Replacements in a minibinder against a 3D domain-containing protein

The target is a 3D domain-containing protein, modeled with the sequence: MIFEMVKTIIVVATIYHADPAQCNADYLTTASMKTINESNPQGHRWIAVSRDLEEHGFVFGAKVRVSGAGKLDGIWTVEDRMNKRYTKRIDFLVNKEMTGGKWNNVKIILVNEKV

The starting minibinder has 89 residues and the sequence: SVFEDLARAAREILAEEGIEPELQEAMIGYLRRLFDRLMAANPYSKENQKAFVNRFVGTLAKNLEPEAAERLRQELKEVIKAAYGIDLN

Each statement about binding is a prediction from a modeled interface, with structures and outcomes alike computed rather than measured.

The first mutant, bearing M27L, R55Y, K62P and N63W, is predicted to underperform the starting design, which serves as the baseline. In the baseline, binder M27 rests against target M33, and binder R55 against target A25. Binder loop residues K62 and N63 hydrogen bond to the target backbone at T29 and A31, respectively, and N63 also bonds to target R81. Proline may distort this loop and tryptophan may crowd it, but the mutant cannot be placed reliably on the target, and no single replacement can be blamed.

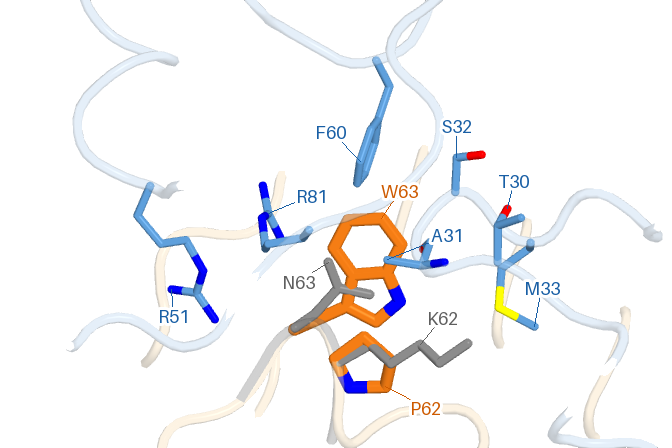
K62P and N63W laid onto the baseline pose near target A31, R51 and R81, with old side chains in gray, new ones in orange and target residues in blue. Throughout, dashed lines are the polar contacts of just the one model drawn; only those that persist from model to model count as bonds in the text.

Under N63Y alone, predicted affinity for the target goes down. The small amide of binder N63 lies against target A31 and hydrogen bonds to both its backbone and target R81. The tyrosine's contacts are uncertain, but its hydroxyl sits at the far end of a bulky ring and probably cannot reproduce these close bonds. The baseline keeps N63.

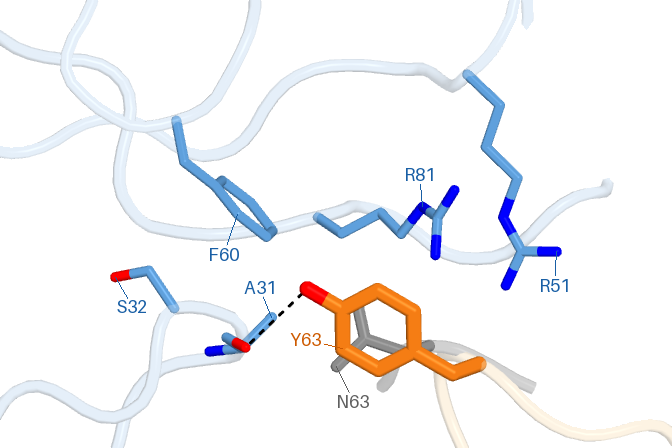
N63Y with target A31, S32, R51, F60 and R81.

Against the baseline, Y30S likely loses on predicted binding. Binder Y30, in helix 2, hydrogen bonds to target D26 and leans on target M33. Serine keeps a hydroxyl but is presumably too short to reach the aspartate or cover the methionine, although the model gives no dependable arrangement in which to check this. The tyrosine stays.

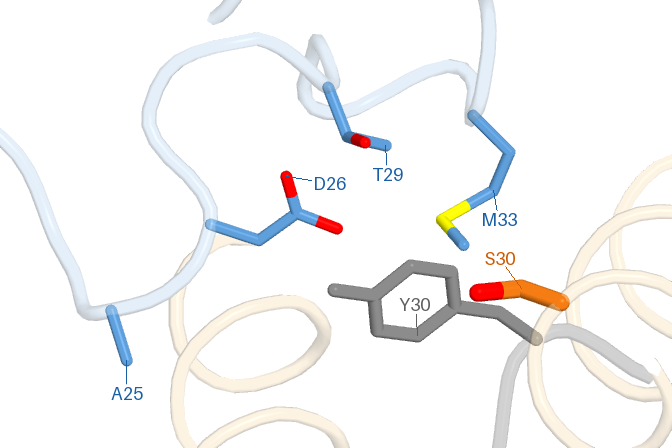
Y30S with target A25, D26, T29 and M33.

The mutant bearing R37L, T59R, N63Q and L64Q is predicted to underperform the baseline and is dropped. Binder T59, in helix 3, originally hydrogen bonds to target D26 and touches target M33, whereas binder L64 only grazes target R51 and binder R37 has no lasting partner. The new contacts are unresolved. Arginine could in principle pair with an aspartate, and glutamine retains an amide, but both may be too long for the spaces that T59 and N63 occupy.

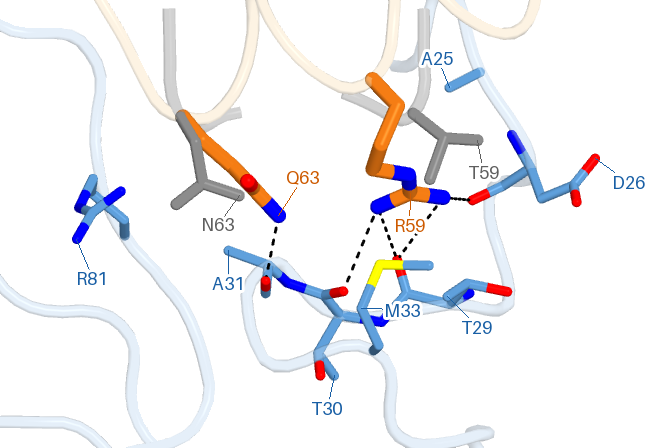
T59R and N63Q with target D26, A31, M33 and R81.

Under L23M, M27W, K62L and P66Y, computed affinity goes down, and the baseline stands. In helix 2, binder L23 sits against target S32 and F60, and binder M27 against target M33, while binder P66 makes no regular contact. The mutant has no well-defined placement. Tryptophan may overfill the space beside the target methionine, and leucine lacks the polar tip of binder K62, but these effects cannot be separated.

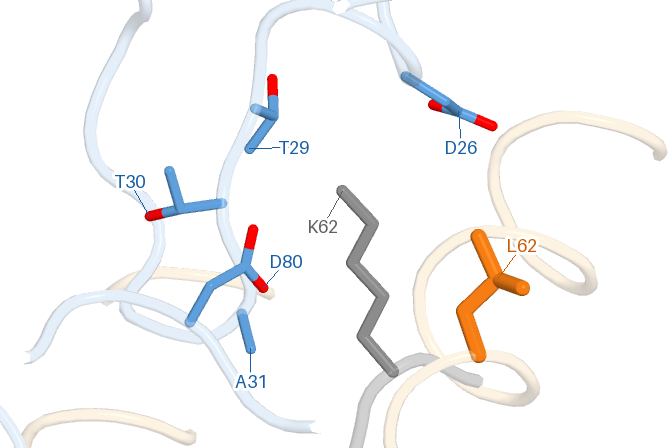
K62L laid onto the baseline pose near target T29, A31 and D80.

Against the baseline, the combination of I19P, R37P, F56W and K62E is expected to lose on binding and is not kept. Of the original binder residues, only K62 engages the target appreciably, at T29 and A31, while I19 just brushes target R81. With no trustworthy model of the new complex, plausible causes include a proline disrupting helix 2 and repulsion between the new glutamate and nearby target D26 or D80.

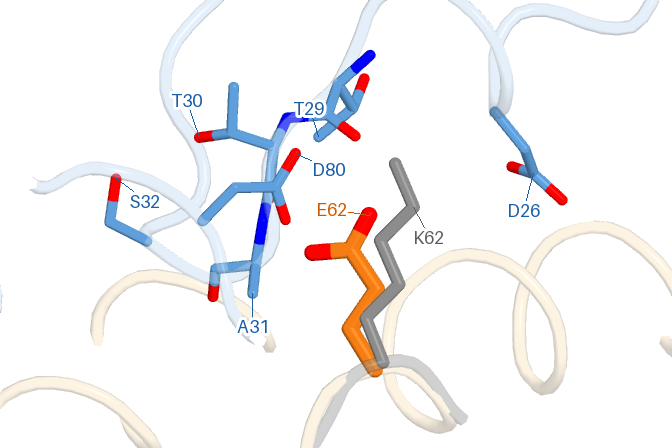
K62E laid onto the baseline pose near target D26, T29, A31 and D80.

The mutant bearing A61H is predicted to outperform the baseline by a large margin. Neither alanine nor histidine at this loop position makes a persistent target contact, but the surrounding interface shifts. Binder R55 and T59 gain hydrogen bonds to the target backbone at N24 and D26, respectively, and binder L60 settles against target M33. Meanwhile, binder T59 leaves target M33, binder K62 loses its bond to target T29, and binder N63 no longer presses on target A31, though it keeps the hydrogen bond. The histidine therefore seems to act indirectly, perhaps by adjusting how helix 3 sits. This mutant becomes the baseline.

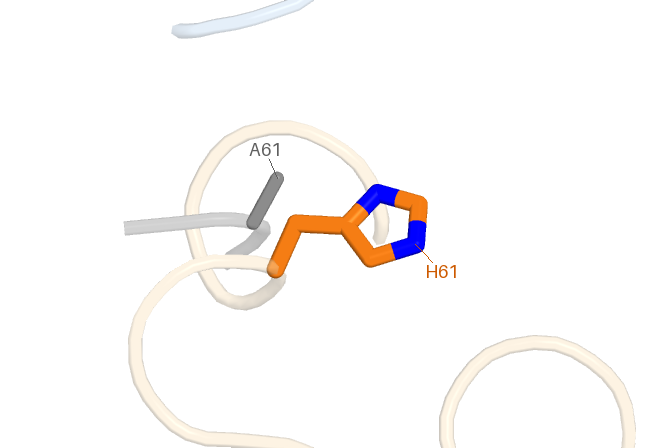
A61H, with no target residue close enough to be drawn.

Under V2L, M27V, T59A and E65D, predicted affinity falls steeply, and the set is discarded. In the current baseline, binder T59 bonds to the backbone of target D26 and touches target T29, binder M27 meets target M33, and binder E65 forms a salt bridge with target K84. Binder V2 has no stable partner. All three contacting side chains become shorter, so lost reach is a reasonable explanation, though the mutant's position on the target is uncertain.

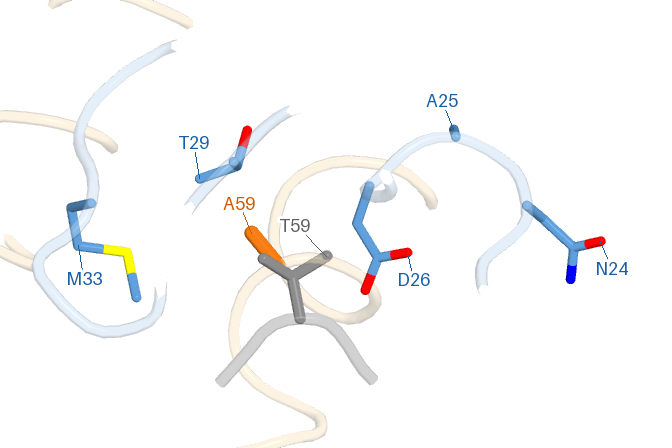
T59A with target N24, A25, D26, T29 and M33.

Against the baseline, the mutant with A15R, Y30F, T59A and N63H likely loses heavily on modeled binding and is set aside. Y30F and T59A remove the hydroxyls from two residues that hydrogen bond to target D26, and N63H replaces the amide that serves target A31 and R81. Binder A15 does not steadily touch the target. No reliable complex emerges, and the combined loss of polar contacts is a plausible cause.

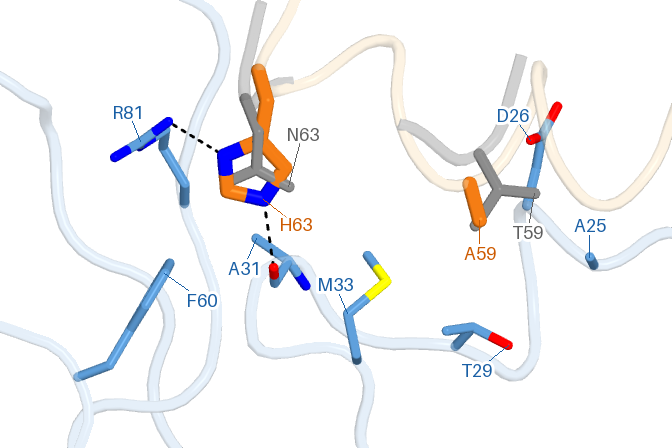
N63H and T59A with target D26, T29, A31 and R81.

The mutant bearing M27V, K50R, T59A and K81Y is predicted to underperform the baseline, which is retained. Binder V27 still reaches target M33, but binder A59 loses the bond to the target D26 backbone and only skims that surface. Binder R55 also loses its hold on target N24, A25 and D26. New contacts from binder Y30 to target T29 and from binder R33 to the backbone of target M33 apparently do not compensate. Binder positions 50 and 81 remain without steady partners, so loosening of helix 3 through T59A is an attractive reading, though that replacement is not tested alone.

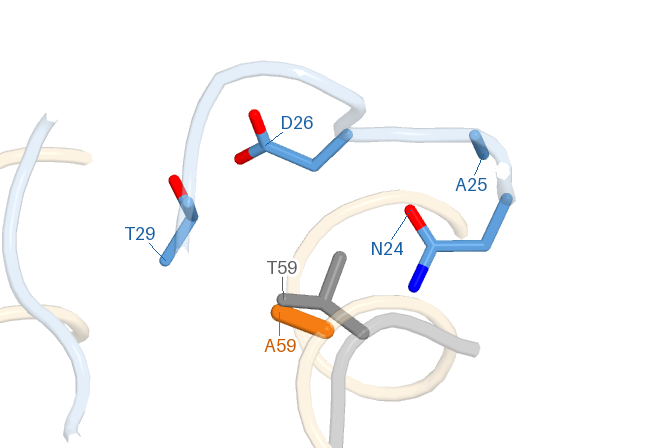
T59A with target N24, A25, D26 and T29.

Under A15E, predicted affinity holds roughly steady. This helix 1 position has no consistent target contact with either side chain. The salt bridge between binder E65 and target K84 disappears without evident cost, which suggests that it contributes little. The replacement is not carried forward.

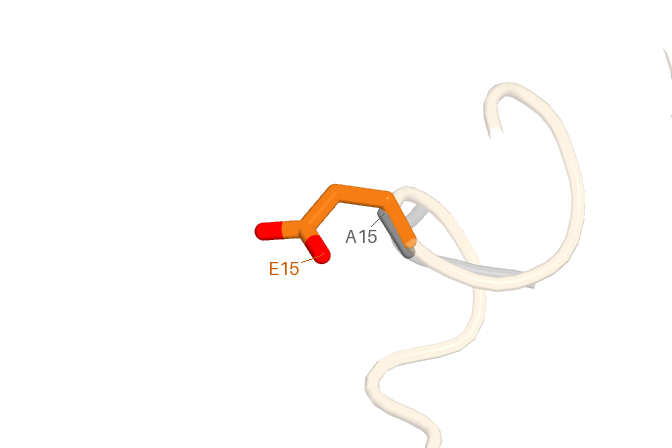
A15E, with no target residue near enough to show.

Against the baseline, the combination of Y30D, N54E, L64V and E65A is expected to lose by a wide margin on binding and is dropped. Y30D removes the ring that covers target M33 and puts a negative charge near target D26, its former hydrogen bond partner. Binder N54 originally just grazes target N24, binder L64 has no firm contact, and binder E65 pairs with target K84. Since that pair seems dispensable in the A15E mutant, Y30D is the stronger suspect, but it is not isolated and the new contacts are unknown.

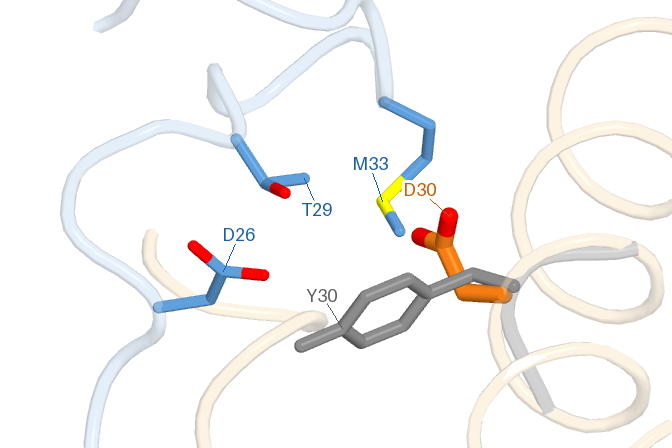
Y30D laid onto the baseline pose near target D26, T29 and M33.

The mutant bearing D36A, N48G, E75R and K81L is predicted to outperform the baseline. These positions, spread over helices 2, 3 and 4, make no sustained target contact before or after replacement. Elsewhere, binder N54 now rests against target N24. A small adjustment of the helices may be responsible, but the contacts do not reveal which replacement matters. All four join A61H in the baseline.

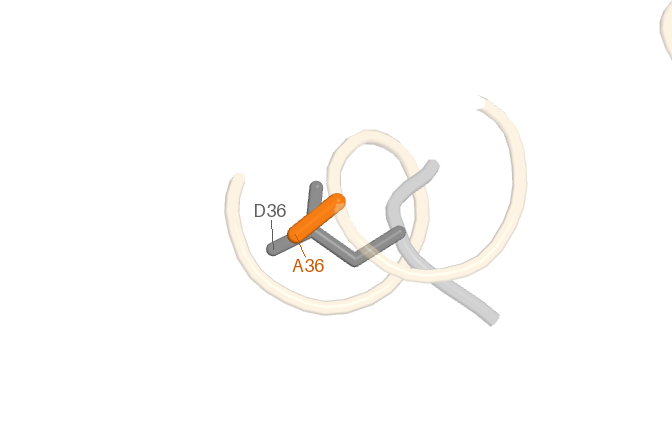
D36A, with no target residue within drawing range.

Under A83E, computed affinity stays about the same. Neither the alanine nor the glutamate at this helix 4 position engages the target, consistent with a site that tolerates an added negative charge. The baseline keeps A83.

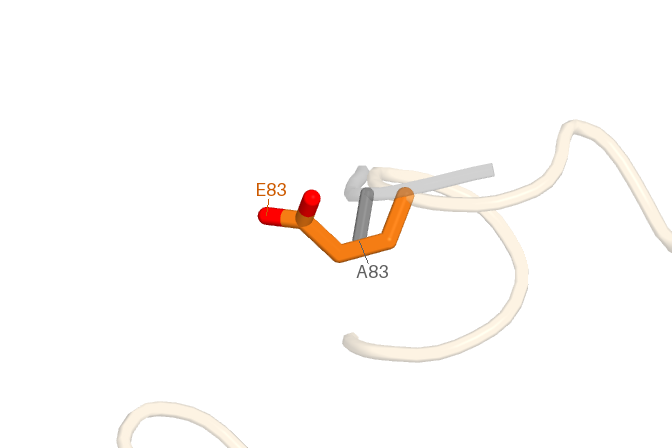
A83E, with no target residue close enough to appear.

Against the baseline, Q49K likely ties on predicted binding. Although helix 3 supplies several interface residues, position 49 finds no regular partner as either glutamine or lysine, so the added positive charge apparently goes unused. The replacement is not adopted.

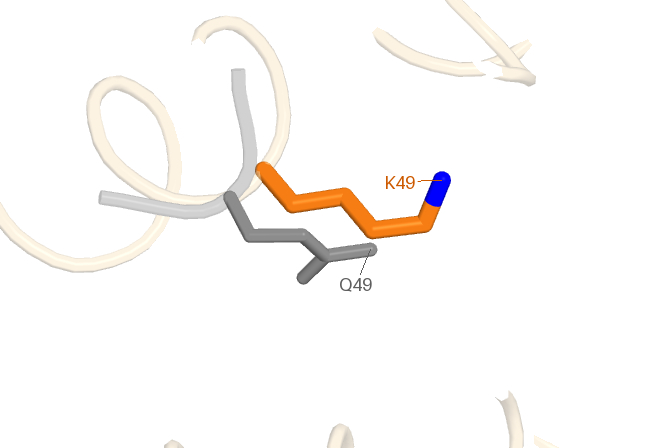
Q49K, with no target residue near enough to be drawn.

The mutant bearing E47R, K50R, A69L and R73K is predicted to outperform the baseline, and all four replacements are carried forward. The first two lie in helix 3 and the others in helix 4. None of these positions steadily touches the target in either design, so the contacts do not explain the gain. Helix stability or overall charge could contribute, although the tie for Q49K argues against positive charge being sufficient in itself.

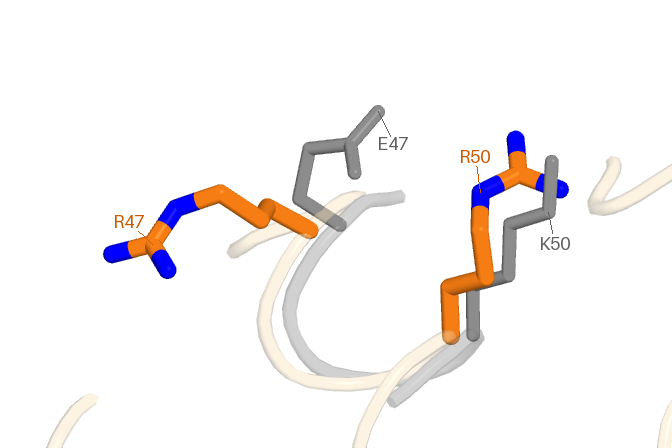
E47R and K50R, with no target residue close enough to show.

Under L23N, A26L, R55Q and L60H, predicted affinity drops sharply, and the baseline is unchanged. Before replacement, binder L23 lies against target S32 and F60, binder A26 and L60 both meet target M33, and binder R55 bonds to the backbone of target N24 while touching target D26. The mutant cannot be positioned with confidence. Asparagine and histidine bring polar groups to largely nonpolar contacts, leucine may crowd the space that alanine fills, and glutamine lacks the reach of arginine, so any of the four could contribute.

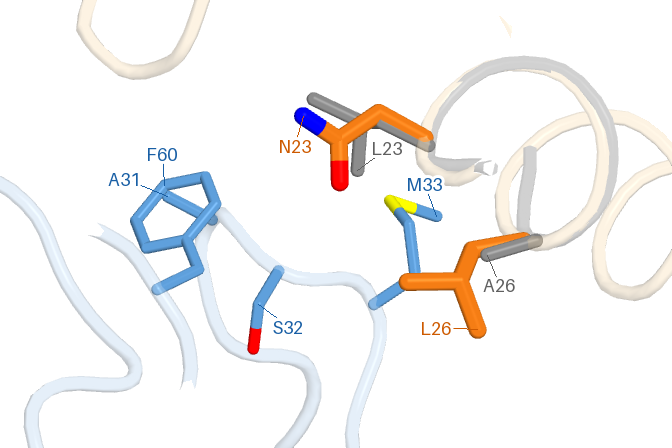
L23N and A26L laid onto the baseline pose near target A31, S32, M33 and F60.

The best design overall carries D36A, E47R, N48G, K50R, A61H, A69L, R73K, E75R and K81L. Its interface is modeled with confidence, and it is predicted to bind far better than the starting design. Its sequence is: SVFEDLARAAREILAEEGIEPELQEAMIGYLRRLFARLMAANPYSKRGQRAFVNRFVGTLHKNLEPEALERLKQRLKEVILAAYGIDLN

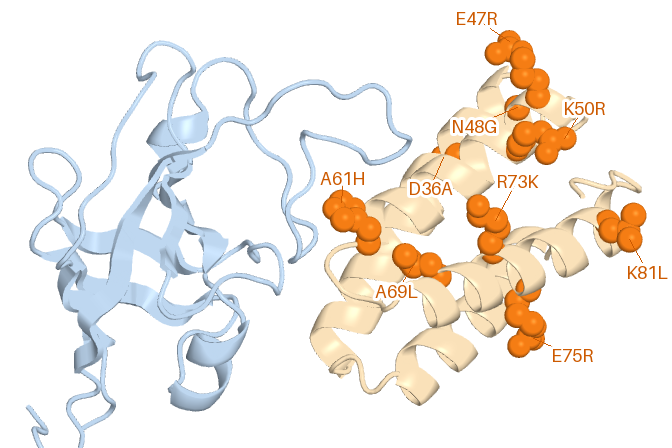
The whole final complex, with the target in pale blue, the binder in pale orange and side chains that differ from the start as orange spheres.

Taken together, the predictions favor a binder that surrounds target M33 with nonpolar groups and hydrogen bonds to the nearby target loop backbone. Binder A26, M27, Y30 and L60 gather around that methionine, offering a small side chain, a flexible hydrophobic one, an aromatic ring and a branched aliphatic group. Binder L23 extends this surface to target S32 and F60.

The favored polar residues on the binder are tyrosine at 30 and threonine at 59 for target D26, a long arginine at 55 for the backbone of target N24, and a compact asparagine at 63 for target A31 and R81. Binder N54 adds a contact with target N24. In the final model, binder K62 touches target A31, forms a salt bridge with target D80 and bonds through its own backbone to target R51 and R81. Binder E65 pairs with target K84 but appears less important. Among these preferences, only those for Y30 and N63 are tested by single replacements, and the rest are inferred from contacts and combined mutants.

The predictions disfavor a small residue at binder position 30 and a bulky ring at 63, along with combinations that remove the hydroxyl at 59, replace the lysine at 62 or make the nonpolar patch polar. They favor keeping the contacting side chains intact, placing histidine at 61, and seeking further gains at positions that do not directly engage the target.